A tryptophan on one of the target's strands offered a broad aromatic face at this site, with a second tryptophan, a loop phenylalanine and a charge-rich helix nearby. The target was the catalytic subunit of molybdopterin synthase from Opitutae, and the design was an 80-residue minibinder. All structures were models, and computation alone decided whether a substitution strengthened, weakened or maintained binding.

Target sequence: MFLLTEQPIQPPLLKQSLLHHDCGGFASFEGWVRDWNEGRRVQSLLYESFEELALKEGEKVIEEARKRFPIRDVKAVHRTGHLELGEITIWIGVASRHREEAFMACRYAIDAIKARLPIWKKEFYLNGETAWVGCSHCSKLKQKNEATCTQ

Starting design: QLEEFKRLVDANANDEDALFDIGREMAATLNAAQEELEGDQEEFEKLFKKYMKVMKRIARLIRKLQRERAASGGGSSANQ

Predicted complex (target, then binder):
Amino acid sequence: MFLLTEQPIQPPLLKQSLLHHDCGGFASFEGWVRDWNEGRRVQSLLYESFEELALKEGEKVIEEARKRFPIRDVKAVHRTGHLELGEITIWIGVASRHREEAFMACRYAIDAIKARLPIWKKEFYLNGETAWVGCSHCSKLKQKNEATCTQ
Amino acid sequence: QLEEFKRLVDANANDEDALFDIGREMAATLNAAQEELEGDQEEFEKLFKKYMKVMKRIARLIRKLQRERAASGGGSSANQ
Repeated sequence: MFLLTEQPIQPPLLKQSLLHHDCGGFASFEGWVRDWNEGRRVQSLLYESFEELALKEGEKVIEEARKRFPIRDVKAVHRTGHLELGEITIWIGVASRHREEAFMACRYAIDAIKARLPIWKKEFYLNGETAWVGCSHCSKLKQKNEATCTQ
Repeated sequence: QLEEFKRLVDANANDEDALFDIGREMAATLNAAQEELEGDQEEFEKLFKKYMKVMKRIARLIRKLQRERAASGGGSSANQ
């Protein structure tokens, strides 16, 4: 399941919904709004999205994670709208029989979401300036993951 | 160009798969423009607002088609 929300993300409720009695492993990732990025003091963020496409592409990432890793369940939620410092931008949780698959699927999901989904970030700086910024880490992952076209 | 995307949306307003494809192309164009206009945030902001308006219209059309499909597939008129 992949969701978008303008409401603050509630990790305890999401984690509870991933409880499965046949699972001994759980891994999660939280992205937070930081007060510093690329040499600038960040005051807040705005996330905009193409909602229906983001939902469709996000569900593809979820399905890929389920197919690639022997996991029991996975959920991801991305926040949209305005966020303050310390708020959660994205939450991912994975439940599996053993811990290794949970870590692997969680890592796969976060990297794929950040690289592929039509979600855009605007940073608001202390000096009153703003900028639409890309993910430099995602650019490096794309370059690293560019393989030969033989498939 | 944005005007061509608008025409494509109108021409495909009843084709959910085509609307998703148009949306993907618009998002890719916007991402490329973000990299090209990295040094000109004001110009990018103007472009972003225009593209987002059209993409939100695509989203509304897709939701409409999904509702119509669910209503037809769900079949029974809930009387009253």

The binder met the target with its second and third helices. From helix 2, Ala27, Leu30 and Asn31 reached the target's Trp120, while Phe20 and Arg24 lay against the helix carrying Leu53. Helix 3 ran from the target's Trp132, past Phe50, to Glu52. Each candidate made one substitution in the working design, the best found up to that point.

## Candidate 1: N31L

N31L, in helix 2, gave a poorer predicted binder and was dropped. Asn31 had formed a hydrogen bond with the target's Trp120, whereas leucine could only rest against the ring. The extra nonpolar surface apparently did not repay the loss of that polar contact.

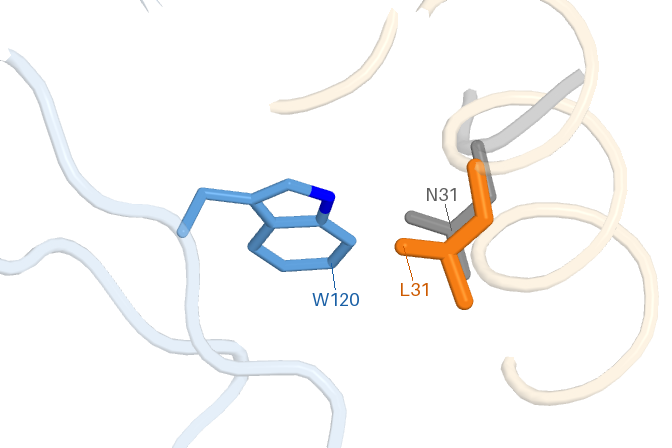
N31L is shown beside the target's Trp120, with the old side chain gray, the new one orange and target residues blue. Each close-up shows one of several predicted models, with close polar atoms joined by dashes; the text counts only contacts that most of the models share.

## Candidate 2: E45D

With E45D in helix 3, predicted binding was essentially unchanged. The shorter aspartate kept the salt bridge to the target's Lys122 and the hydrogen bond to Trp132, but no longer lay against that tryptophan. The lost packing seemed to matter little, and Glu45 stayed.

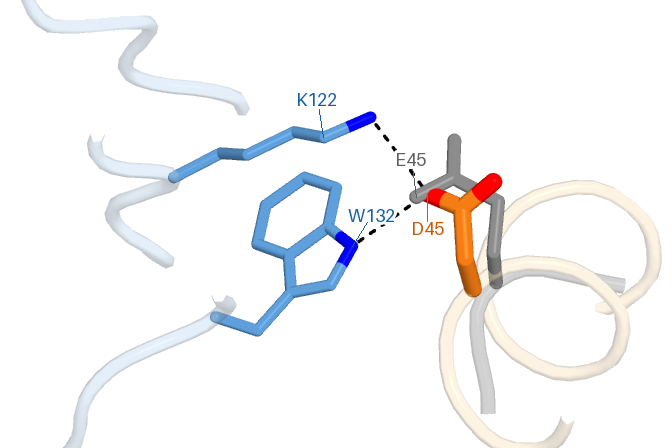
E45D is shown with the target's Lys122 and Trp132.

## Candidate 3: Q34L

Q34L, in helix 2, was expected to bind about as well as the working design. Gln34 had only grazed the target's Trp120, Trp132, Val133 and Gly134, and leucine settled against the last three. That closer fit brought no evident benefit and was not kept.

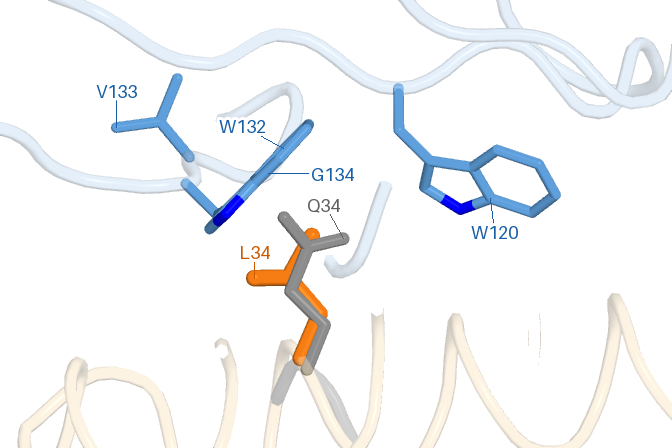
Q34L is shown with the target's Trp120, Trp132, Val133 and Gly134.

## Candidate 4: M55F

The helix 3 substitution M55F produced a comparable predicted binder. Phenylalanine touched the target's Phe50 and Trp120 just as methionine had, while the binder's Met52 lost contact with Trp120. An aromatic ring seemed to offer nothing over the flexible chain, so Met55 remained.

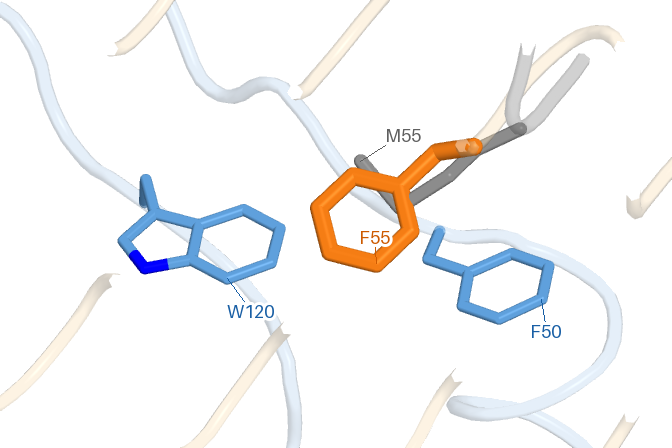
M55F is shown with the target's Phe50 and Trp120.

## Candidate 5: G23Y

G23Y, in helix 2, was expected to be a far weaker binder and was discarded. Gly23 had sat just within reach of the target's Phe50 and Leu53. Tyrosine pressed against both and against Pro118, but the binder shifted on the target: its Glu45 lost both hydrogen bond and packing with Trp132, and its Met52 left Trp120. The ring was probably too large for the space, gaining local contacts at the expense of the overall fit.

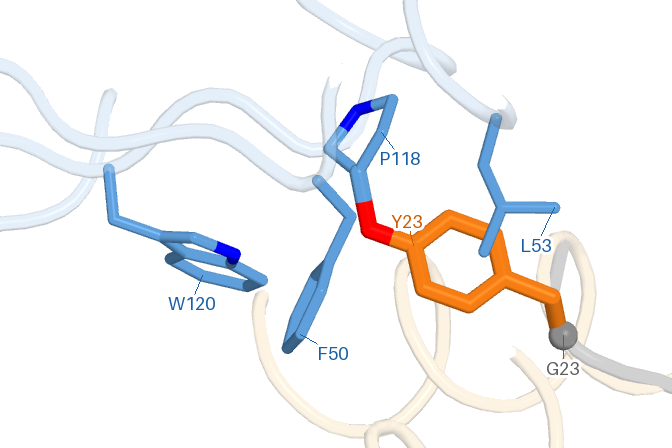
G23Y is shown with the target's Phe50, Leu53, Pro118 and Trp120, the old binder overlaid on the new pose.

## Candidate 6: A27V

A27V, one turn along helix 2, made a better predicted binder and became the working design. Alanine had reached the target's Trp120; valine held that contact and added Pro118. Its two extra methyl groups plausibly filled a small nonpolar gap without disturbing the rest of the interface.

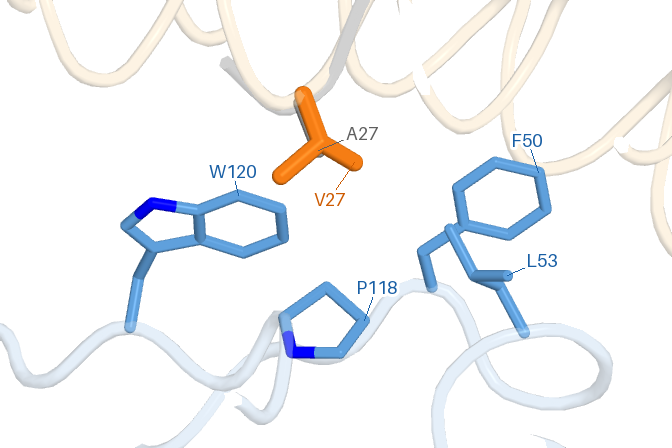
A27V is shown with the target's Phe50, Leu53, Pro118 and Trp120.

## Candidate 7: Q66R

Q66R, late in helix 3, left the prediction about level with the Val27 design. Glutamine had scarcely met the target's Glu52, and arginine formed a salt bridge with it. Ion pairs at an interface's edge compete with water, which may explain why this one added little. Gln66 was retained.

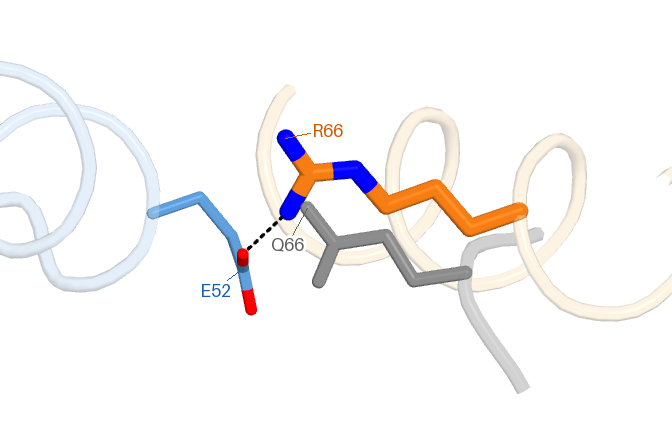
Q66R is shown with the target's Glu52.

## Candidate 8: A59N

With A59N in helix 3, the design was expected to be a stronger binder, and the substitution was carried forward alongside Val27. Alanine had been touching the target's Glu52. Asparagine lay against both Glu52 and Phe50 and formed a hydrogen bond to the Glu52 backbone. Elsewhere, the binder's Arg24 was no longer close to the like-charged Lys56, and its Met52 lost contact with Trp120. A short amide pairing with the relatively fixed main chain was a likely source of the gain.

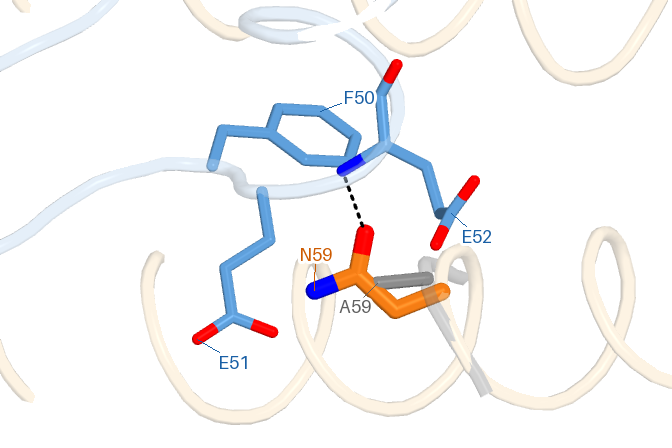
A59N is shown with the target's Phe50, Glu51 and Glu52.

## Candidate 9: M55D

M55D was neither a better nor a poorer predicted binder than the new working design, and was not adopted. Aspartate kept contact with the target's Phe50 but not Trp120. Around it, the binder's Ile58 and Asn59 lost Phe50, Met26 gained it, and Met52 met both Ser49 and Phe50. This reshuffling may have offset the usual cost of placing a charge beside aromatic rings.

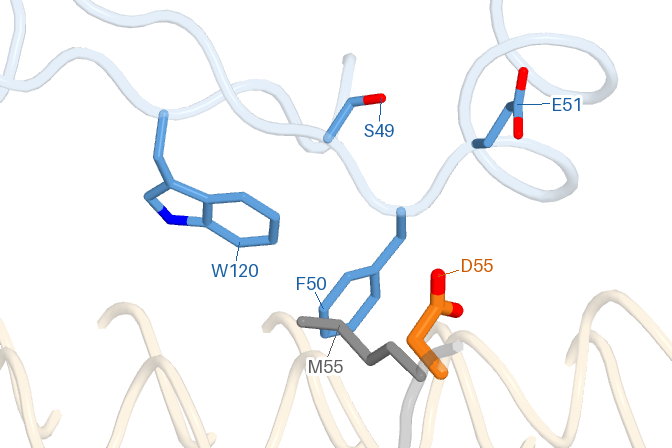
M55D is shown with the target's Ser49, Phe50, Glu51 and Trp120.

## Candidate 10: R63Q

Predicted binding held steady with R63Q in helix 3. Arginine had formed salt bridges with the target's Glu51 and Glu52. Glutamine replaced these with a hydrogen bond to Glu52 and still lay against it, while the binder's Met52 regained Trp120. Positive charge appeared dispensable here, though Arg63 stayed.

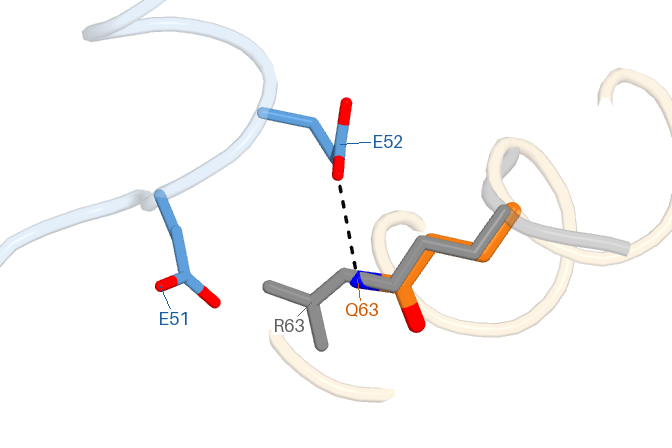
R63Q is shown with the target's Glu51 and Glu52.

## Candidate 11: E45R

The charge reversal E45R yielded a similar predicted binder. Arginine gave up the glutamate's links to the target's Lys122 and Trp132 and instead hydrogen-bonded to the side chain and backbone of Thr130. The binder's Met52 again picked up Trp120. One set of polar partners seemingly stood in for another, and Glu45 was retained.

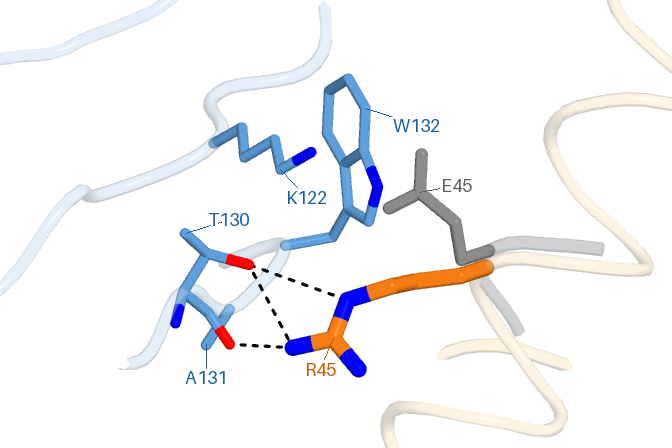
E45R is shown with the target's Lys122, Thr130, Ala131 and Trp132.

## Candidate 12: E45D

E45D, now alongside Val27 and Asn59, again made no real difference to predicted binding and was set aside. As before, aspartate preserved the salt bridge to the target's Lys122 and the hydrogen bond to Trp132, losing only the packing. Neither length nor charge appeared decisive at this position.

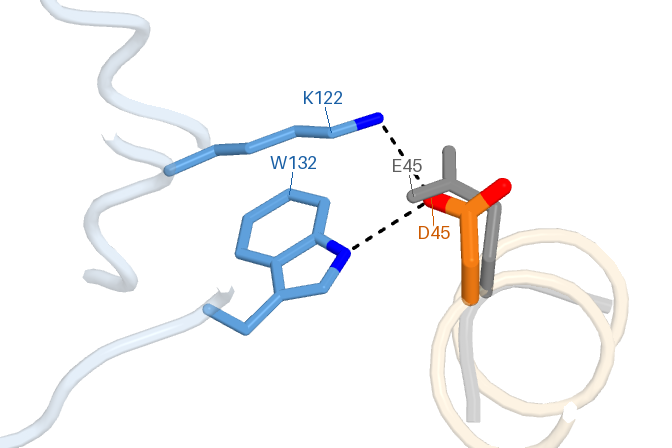
E45D is shown in the later design with the target's Lys122 and Trp132.

## Candidate 13: M55F

Repeated on the same working design, M55F was expected to be an equally good binder. The ring reproduced methionine's contacts with the target's Phe50 and Trp120, but this time the binder's Val27 lost touch with Phe50. Added bulk seemed merely to redistribute the packing, and methionine stayed.

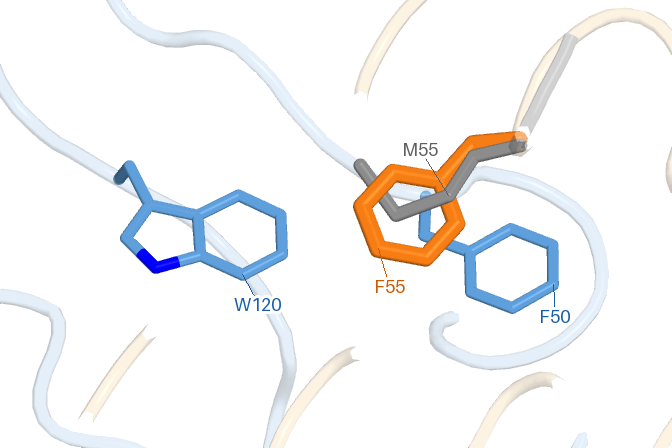
M55F is shown in the later design with the target's Phe50 and Trp120.

## Candidate 14: R24K

R24K, in helix 2, gave an equivalent predicted binder and was not taken up. Lysine maintained the contact with the target's Leu53 and the salt bridge to Glu57, without arginine's closeness to the positive Lys60. That repulsion was presumably mild, and either long basic side chain served.

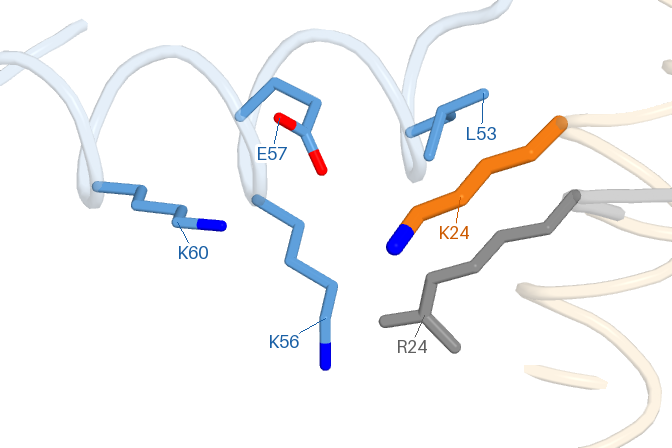
R24K is shown with the target's Leu53, Lys56, Glu57 and Lys60.

## Candidate 15: Q34Y

With Q34Y, expected binding stayed much the same. Where glutamine had made only glancing contact, tyrosine lay along the target's Trp132, Val133 and Gly134 and hydrogen-bonded to the backbone of Trp132 and Gly134. The contacts did not explain why so much closer a fit earned nothing. Gln34 remained.

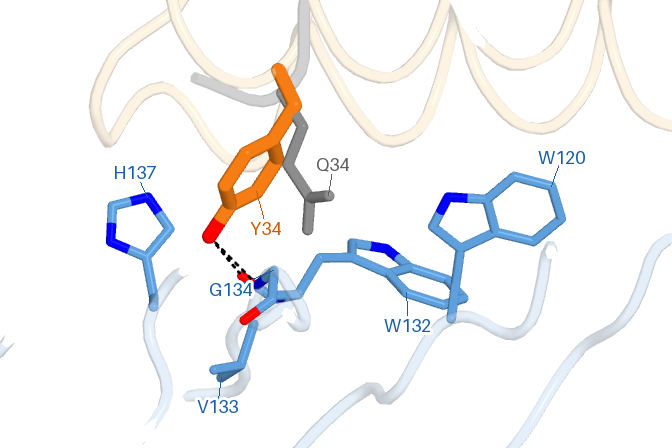
Q34Y is shown with the target's Trp120, Trp132, Val133, Gly134 and His137.

## Candidate 16: M52D

M52D, in helix 3, was on a par with the working design as a predicted binder and was not kept. Methionine had only brushed the target's Glu48 and Ser49, and aspartate brought a negative charge close to Glu48. The lack of a penalty suggested a loosely held position, consistent with Met52's contacts coming and going in earlier candidates.

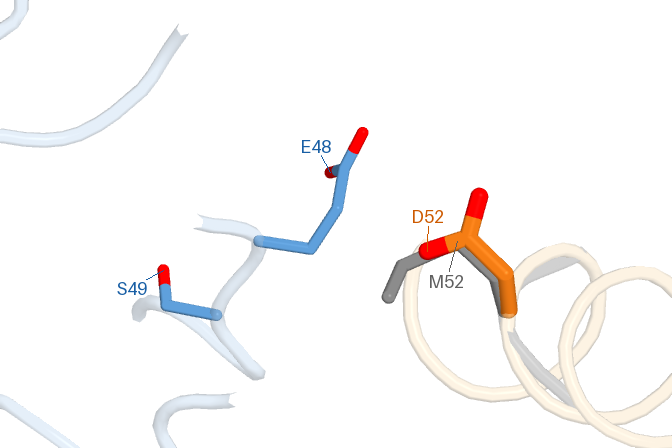
M52D is shown with the target's Glu48 and Ser49.

## The final design

The best design overall combined A27V and A59N. It was a far better predicted binder than the start, and its interface was modelled with confidence.

Final sequence: QLEEFKRLVDANANDEDALFDIGREMVATLNAAQEELEGDQEEFEKLFKKYMKVMKRINRLIRKLQRERAASGGGSSANQ

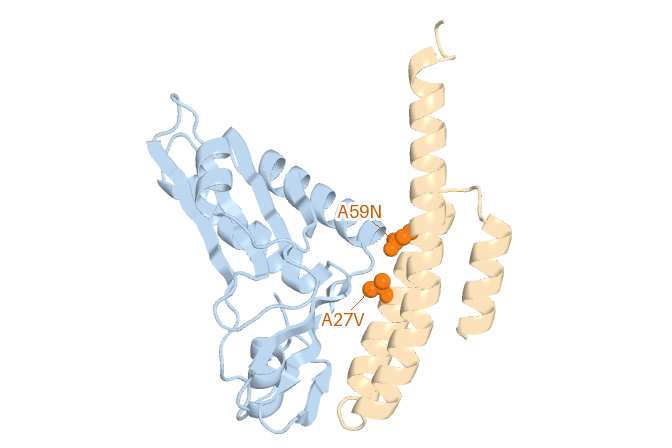
The whole final complex is shown with the target pale blue, the binder pale orange and the side chains that differ from the start as orange spheres.

## What the target wanted

The predictions favored a close, mostly nonpolar fit around the target's Trp120, Phe50 and Pro118. On the binder, valine at 27 reached all three in the final model, and Asn31 hydrogen-bonded to Trp120. Asparagine was also preferred at 59, where it engaged the backbone of the target's Glu52. The binder's Phe20, Leu30, Phe44, Phe48, Ile58 and Ile62 supplied further hydrophobic packing, and Gln41 bonded to the backbone of the target's Trp132, but none of these was varied, so their individual worth remained untested.

Other binder positions allowed more freedom. Position 24 took either arginine or lysine opposite the target's Glu57, 45 took acidic or basic side chains, 55 took methionine, phenylalanine or aspartate, and 63 took arginine or glutamine. Aspartate was tolerated at 52, and extra contacts from 34 or 66 brought no predicted gain.

The predictions argued against a bulky ring at binder position 23, where glycine let the helix lie close to the target, and against trading the hydrogen-bonding amide at 31 for a purely nonpolar side chain. They favored modest growth into available space that left the binder's placement intact.